# Mutating a nanobody against a Phycisphaerales Nudix hydrolase domain-containing protein

Target, a Nudix hydrolase domain-containing protein from Phycisphaerales: MPKAAPKDIEFIARGLATNRSRLLVCRNRKHGYCYLPGGHIDPGERAAEALAREFLEETGLTIAVGPFLLASENIFAQRNKPKHEFTALFHVEHADGPWPDPVPSLEDKLAFEWIELAALPESGLLPPTTLAWLMAGGPDQPTNSHEATWISDRQND

Starting nanobody, numbered sequentially along the chain: EVQLVESGGGLVQAGGSLRLSCAASGRRLSFPYMGWFRQAPGKERTFVARIGKILGITYYADSVKGRFTISRDNAKNTVYLQMNSLKPEDTAIYYCAATERRTGLTDFDYWGQGTQVTVSS

Computed backbone of the complex, before any changes:
Amino acid sequence: MPKAAPKDIEFIARGLATNRSRLLVCRNRKHGYCYLPGGHIDPGERAAEALAREFLEETGLTIAVGPFLLASENIFAQRNKPKHEFTALFHVEHADGPWPDPVPSLEDKLAFEWIELAALPESGLLPPTTLAWLMAGGPDQPTNSHEATWISDRQND
Amino acid sequence: EVQLVESGGGLVQAGGSLRLSCAASGRRLSFPYMGWFRQAPGKERTFVARIGKILGITYYADSVKGRFTISRDNAKNTVYLQMNSLKPEDTAIYYCAATERRTGLTDFDYWGQGTQVTVSS
Repeated sequence: MPKAAPKDIEFIARGLATNRSRLLVCRNRKHGYCYLPGGHIDPGERAAEALAREFLEETGLTIAVGPFLLASENIFAQRNKPKHEFTALFHVEHADGPWPDPVPSLEDKLAFEWIELAALPESGLLPPTTLAWLMAGGPDQPTNSHEATWISDRQND
Repeated sequence: EVQLVESGGGLVQAGGSLRLSCAASGRRLSFPYMGWFRQAPGKERTFVARIGKILGITYYADSVKGRFTISRDNAKNTVYLQMNSLKPEDTAIYYCAATERRTGLTDFDYWGQGTQVTVSS
């Protein structure tokens, strides 16, 4: 039987933060998967505002939201529920000096970890298309175009 | 105006080490790539290494891979080249370069005056 379609499109802002050849990831403590920090964009909120708000809520840290890096679309199943996510990814920096190590978590379900860029292939970072983009050089890779980077994937194909 | 100033060149025996620095000055110092090129006597300028701004992803010419390490301090607008296990073939003028473009791998916009590295046998 065909799978049920997702009921909603979720709009998410996420941040790419680096510190000395390490990448900041958010890890779900219960299930162990990791992803770039961020969260849902509220109606009426700009994506950069959402990212700053989610960082403050989750870590207590104030960030400076930098340039837009990537738009991605991912259609997948999570624990048998269909999902459709649209993500805006930004470079971020800590507004108040050096990044703490570790980055604190204000949410019991989440941990924040610095992973070595050399360890990305073993990280399991989700979604897999974001991981592949980062492994190819991410925002540091050259392009043949002045177009913004766009990735669209349906993982159940 | 953007200026790139190299330092750290000199004379060194084969097997030795040198560390080159390149300080960028001017306005709007936000370069997707900075890197090093070199020009041996009588030869064309060739790529040595480059480093990206955001992830710090590095690329090296095959001839220097494993011996040279490029690094970048964005707060100081400075790029470095740590050169180990130097060989006489590494003798060249080393140029710092920077680009505002993301499309060219070897076409850099700004160039330093160069610093001489001489490796004696």

All structures and binding outcomes here are predictions from computer modelling, not measurements.

## G52H and G56D

Together, G52H and G56D in CDR2 weakened predicted binding relative to the starting nanobody, the initial template. Gly52 had only grazed the target's Asp140, while the Gly56 backbone had hydrogen-bonded to it. The mutant could not be placed reliably. Added bulk or a negative charge beside Asp140 may have interfered, but neither mutation can be singled out.

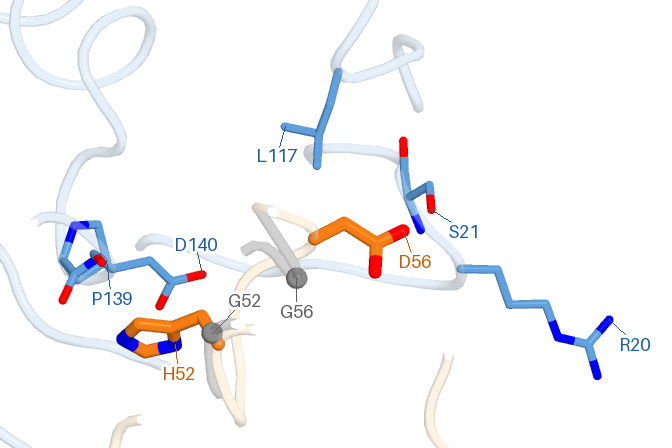
G52H and G56D, overlaid on the earlier pose near target Pro139 and Asp140, with old side chains gray, new ones orange and target residues blue. Dashes in these pictures mark polar contacts in a single prediction; some don't hold up in repeat predictions, and the text doesn't count them.

## I54Y

The predicted effect of I54Y on binding was positive. In CDR2, Ile54 had lain against the target's His91 and Pro139, its backbone hydrogen-bonding to Thr18 and Asp140. Tyrosine kept all of this and also reached the target's Pro67 and Leu69, while the binder's Leu55 gained contact with target Leu134. The broad ring probably covered this largely nonpolar strand surface better. The mutant became the template.

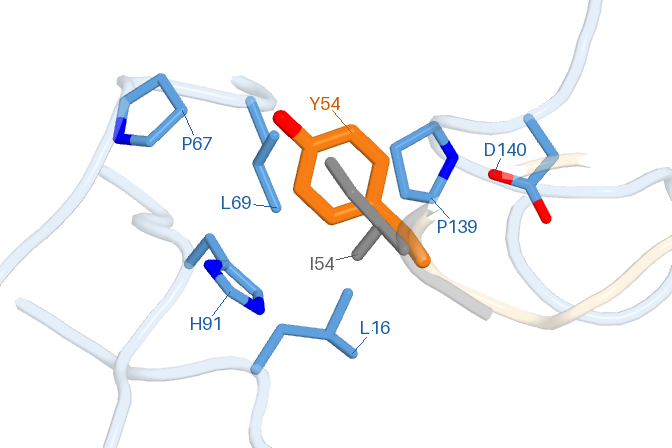
I54Y beside target Pro67, Leu69, His91 and Pro139.

## I57V

For the I57V mutant, we would expect stronger binding than the template's. In CDR2, Ile57 had rested against the target's Asp140 and made a backbone hydrogen bond to it. Valine did the same and also touched target Gly137. Being a carbon shorter, it may have let the loops settle closer. I57V joined I54Y in the template.

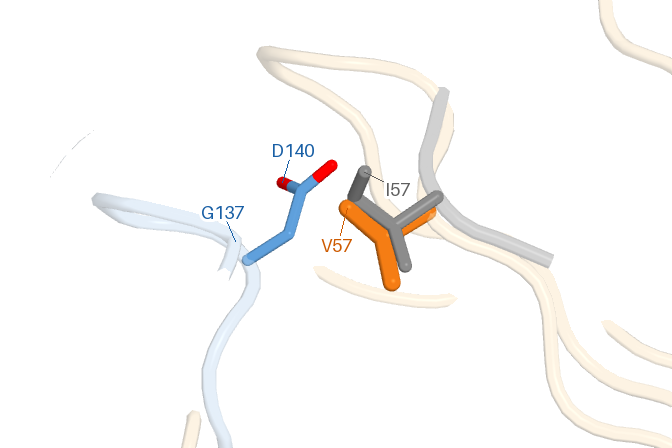
I57V with target Gly137 and Asp140.

## Y54I

Given the reversion Y54I, the model expected diminished binding. Isoleucine preserved the backbone hydrogen bonds and the contacts with target His91 and Pro139, but fell short of Leu69. This suggested that the ring still mattered alongside Val57, and Tyr54 stayed.

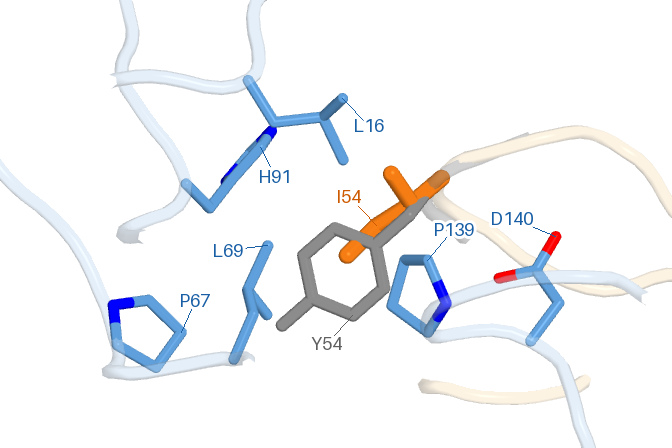
Y54I near target Leu69, His91 and Pro139.

## G52D and Y59W

With G52D and Y59W in CDR2, predicted binding dropped sharply. Gly52 and Tyr59 had only skimmed the target's Asp140 and Pro142, respectively, yet the mutant had no dependable pose. Asp52 might have crowded or repelled Asp140, or tryptophan might have been too large; the pair left this unresolved. Both were discarded.

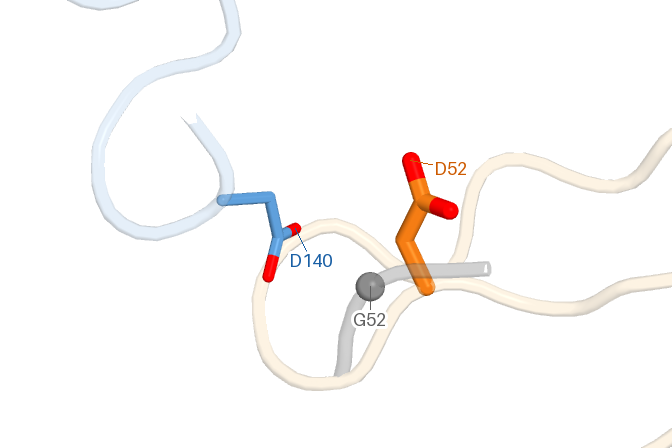
G52D next to target Asp140.

## K53S and R101H

Combining K53S in CDR2 with R101H in CDR3 weakened predicted binding. Ser53 retained the lysine's backbone hydrogen bond to target Asp140, and His101 met target His146, whereas Arg101 had held no lasting contact. These contacts did not explain the decline, though losing positive charge near an acidic residue might have contributed. The template stood.

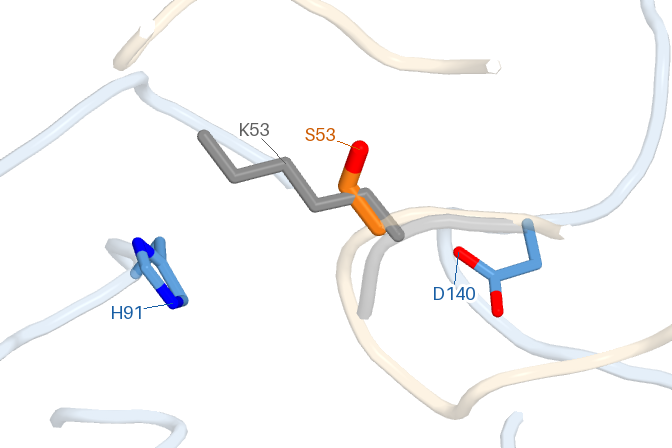
K53S with target His91 and Asp140.

## R102K

The predicted effect of R102K on binding was about neutral. In CDR3, Arg102 had hydrogen-bonded to the backbone of target Pro139, leaned against that residue, and paired backbone to backbone with target Thr143. Lysine lost the packing but kept the hydrogen bonds, so either long, basic side chain seemed to serve. Arg102 remained.

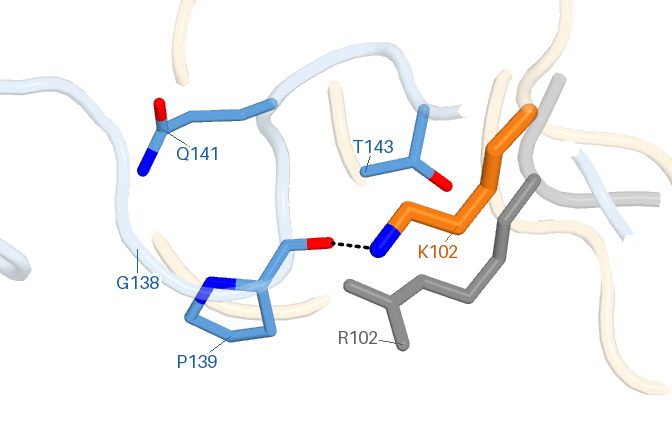
R102K near target Pro139 and Thr143.

## Y33V

For the Y33V mutant, we would expect binding roughly on par with the template's. In CDR1, Tyr33 had lain against target Asp140 and hydrogen-bonded to the backbone of Asp140 and Gln141. Valine made no lasting contact, but the binder's Gly104 gained a backbone hydrogen bond with target Thr143, perhaps offsetting the loss. The template kept Tyr33.

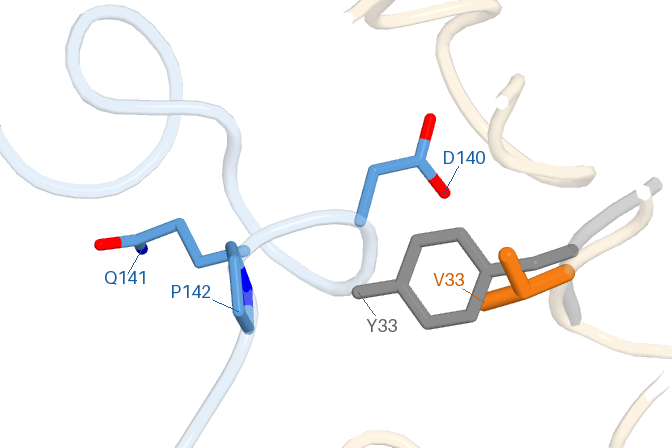
Y33V beside target Asp140, Gln141 and Pro142.

## Y54V

Given Y54V, the model expected greatly diminished binding. Valine kept the backbone hydrogen bonds and still touched target His91 and Pro139, but traded Leu69 for Leu16. Smaller even than isoleucine, it probably left more of the nonpolar patch uncovered. It was not adopted.

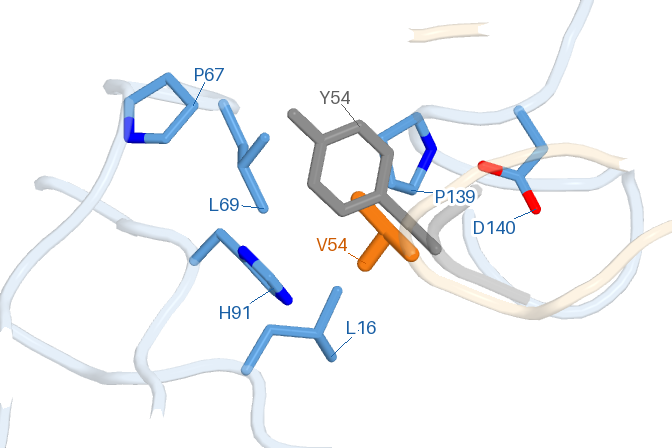
Y54V among target Leu16, Leu69, His91 and Pro139.

## L55Y and T103E

With L55Y in CDR2 and T103E in CDR3, predicted binding fell steeply. Leu55 had nestled among the target's Leu117, Leu134, Gly137 and Pro139, while Thr103 had only brushed Pro142 and Thr143. No reliable pose emerged for the mutant. Tyrosine may have overfilled the leucine's pocket, or glutamate may have sat poorly against the target loop. Neither was tested alone, and neither was kept.

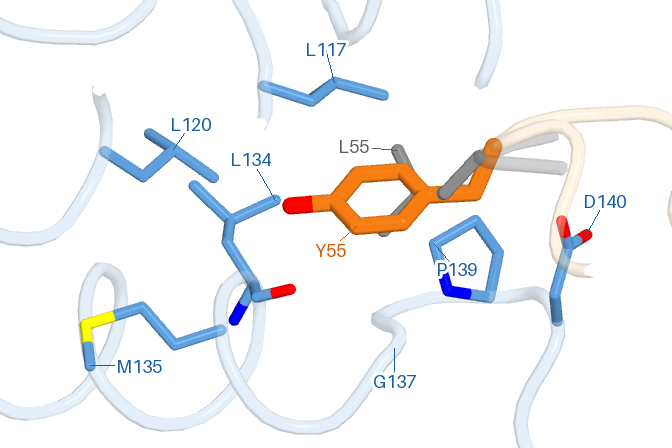
L55Y among target Leu117, Leu134, Gly137 and Pro139.

## Y59F

Y59F left predicted binding about as it was. Tyr59 had been at the fringe of target Pro142, and phenylalanine made no persistent contact. The hydroxyl therefore seemed to contribute little, and the template was unchanged.

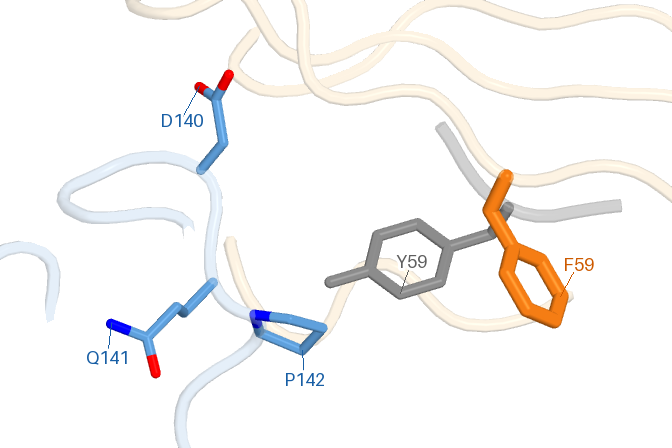
Y59F near target Pro142.

## Y54H

The predicted effect of Y54H on binding was strongly negative. Histidine kept the tyrosine's contacts, including target Leu69, and added a hydrogen bond to target His91; the binder's Leu55 also reached target Leu16. Contacts alone thus did not account for the result. A smaller, more polar ring may have cost more to strip of water while burying less nonpolar surface. Tyr54 was retained.

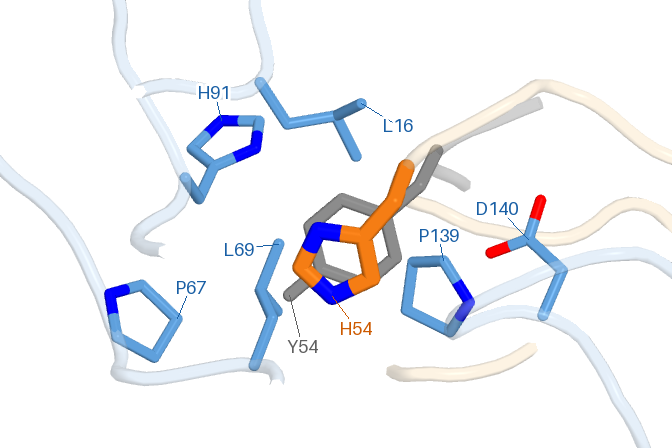
Y54H with target Leu69, His91 and Pro139.

## Y54S

For the Y54S mutant, we would expect much weaker binding than the template's. Where tyrosine had spanned target Leu69, His91 and Pro139, the serine mutant could not be positioned with confidence. Serine is both small and polar, so it presumably lacked what this patch needed. It was set aside.

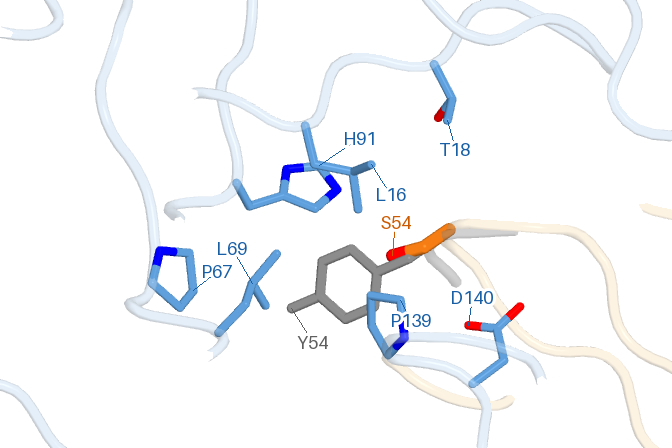
Y54S near target Thr18, Leu69, His91 and Pro139.

## G52K

Given G52K, the model expected severely diminished binding. Unlike glycine, Lys52 pressed against target Asp140, and the binder's Tyr54 now touched that residue too. However, the binder's Tyr33 and Lys53 lost their hydrogen bonds to Asp140, and Tyr33 no longer lay against it. Despite its complementary charge, lysine apparently disturbed the arrangement around the aspartate. A lack of room would fit all the mutants at position 52, and glycine stayed.

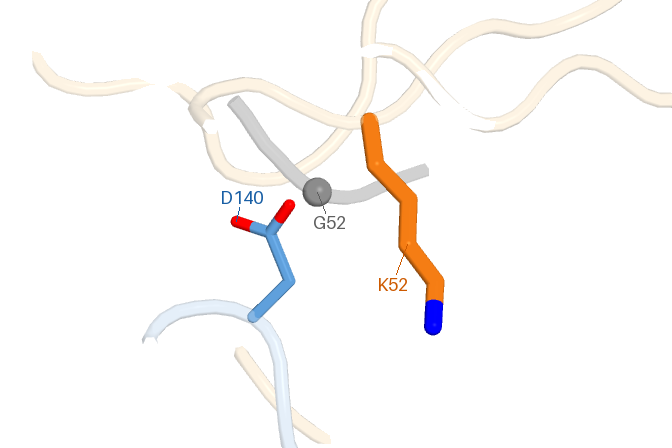
G52K beside target Asp140.

## E100N and T103G

With E100N and T103G in CDR3, predicted binding rose. Neither Glu100 nor Asn100 contacted the target steadily. Gly103, however, paired its backbone with that of target Thr143, which threonine had only grazed.

Elsewhere, the binder's Arg102 gave up its hydrogen bonds to target Pro139 and Thr143, and Tyr33 exchanged its hydrogen bond to the Asp140 backbone for one to Pro139. The binder's Lys53 gained a salt bridge with target Glu93, and Leu55 reached target Leu16. Glycine's flexibility may have let CDR3 resettle, and removing a negative charge may have suited this acidic site, but their contributions could not be separated. Both mutations were kept.

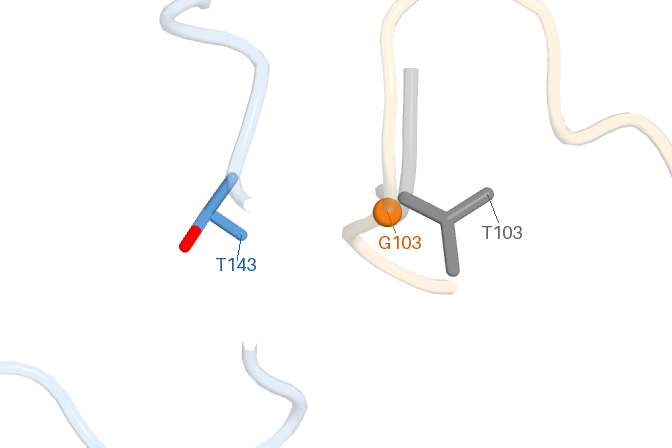
T103G with target Thr143.

## The resulting nanobody

The best design carried I54Y, I57V, E100N and T103G. It had a confidently modelled interface and was predicted to bind far better than the starting nanobody.

Final sequence: EVQLVESGGGLVQAGGSLRLSCAASGRRLSFPYMGWFRQAPGKERTFVARIGKYLGVTYYADSVKGRFTISRDNAKNTVYLQMNSLKPEDTAIYYCAATNRRGGLTDFDYWGQGTQVTVSS

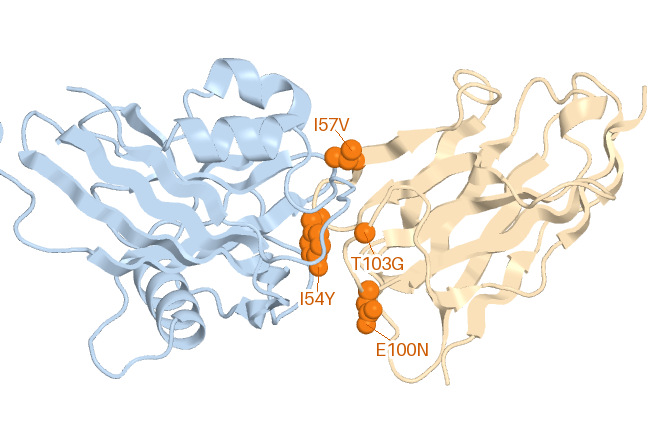
The whole final complex, with the target pale blue, the binder pale orange and side chains that differ from the start as orange spheres.

## What this target wants from a binder

The predictions favor a CDR2 whose backbone, from positions 53 to 57, hydrogen-bonds to the target's Asp140. Glycine at 52 appears to leave room for this, and valine at 57 is preferred to isoleucine. Position 54 calls for a large, mostly nonpolar ring over target Leu69, His91 and Pro139, with tyrosine the best of those tried. Beside it, the binder's Leu55 fills a hydrophobic pocket lined by target Leu16, Leu117 and Leu134, and Lys53 offers a positive charge to target Glu93.

In CDR3, the favored design has a neutral Asn100 and uses Gly103 and Gly104 to pair with the backbone of target Thr143. Its Arg102 reaches target Gln141, His146 and Thr149, and its Leu105 rests on target Pro142. Binder positions 33, 59 and 102 tolerated the single mutations tried in the earlier template.

Above all, the predictions argue against adding a side chain at 52 or making 54 smaller or more polar. Asp56, Trp59, Tyr55, Glu103, Ser53 and His101 also warrant caution in the binder, although each was tested only as part of a pair.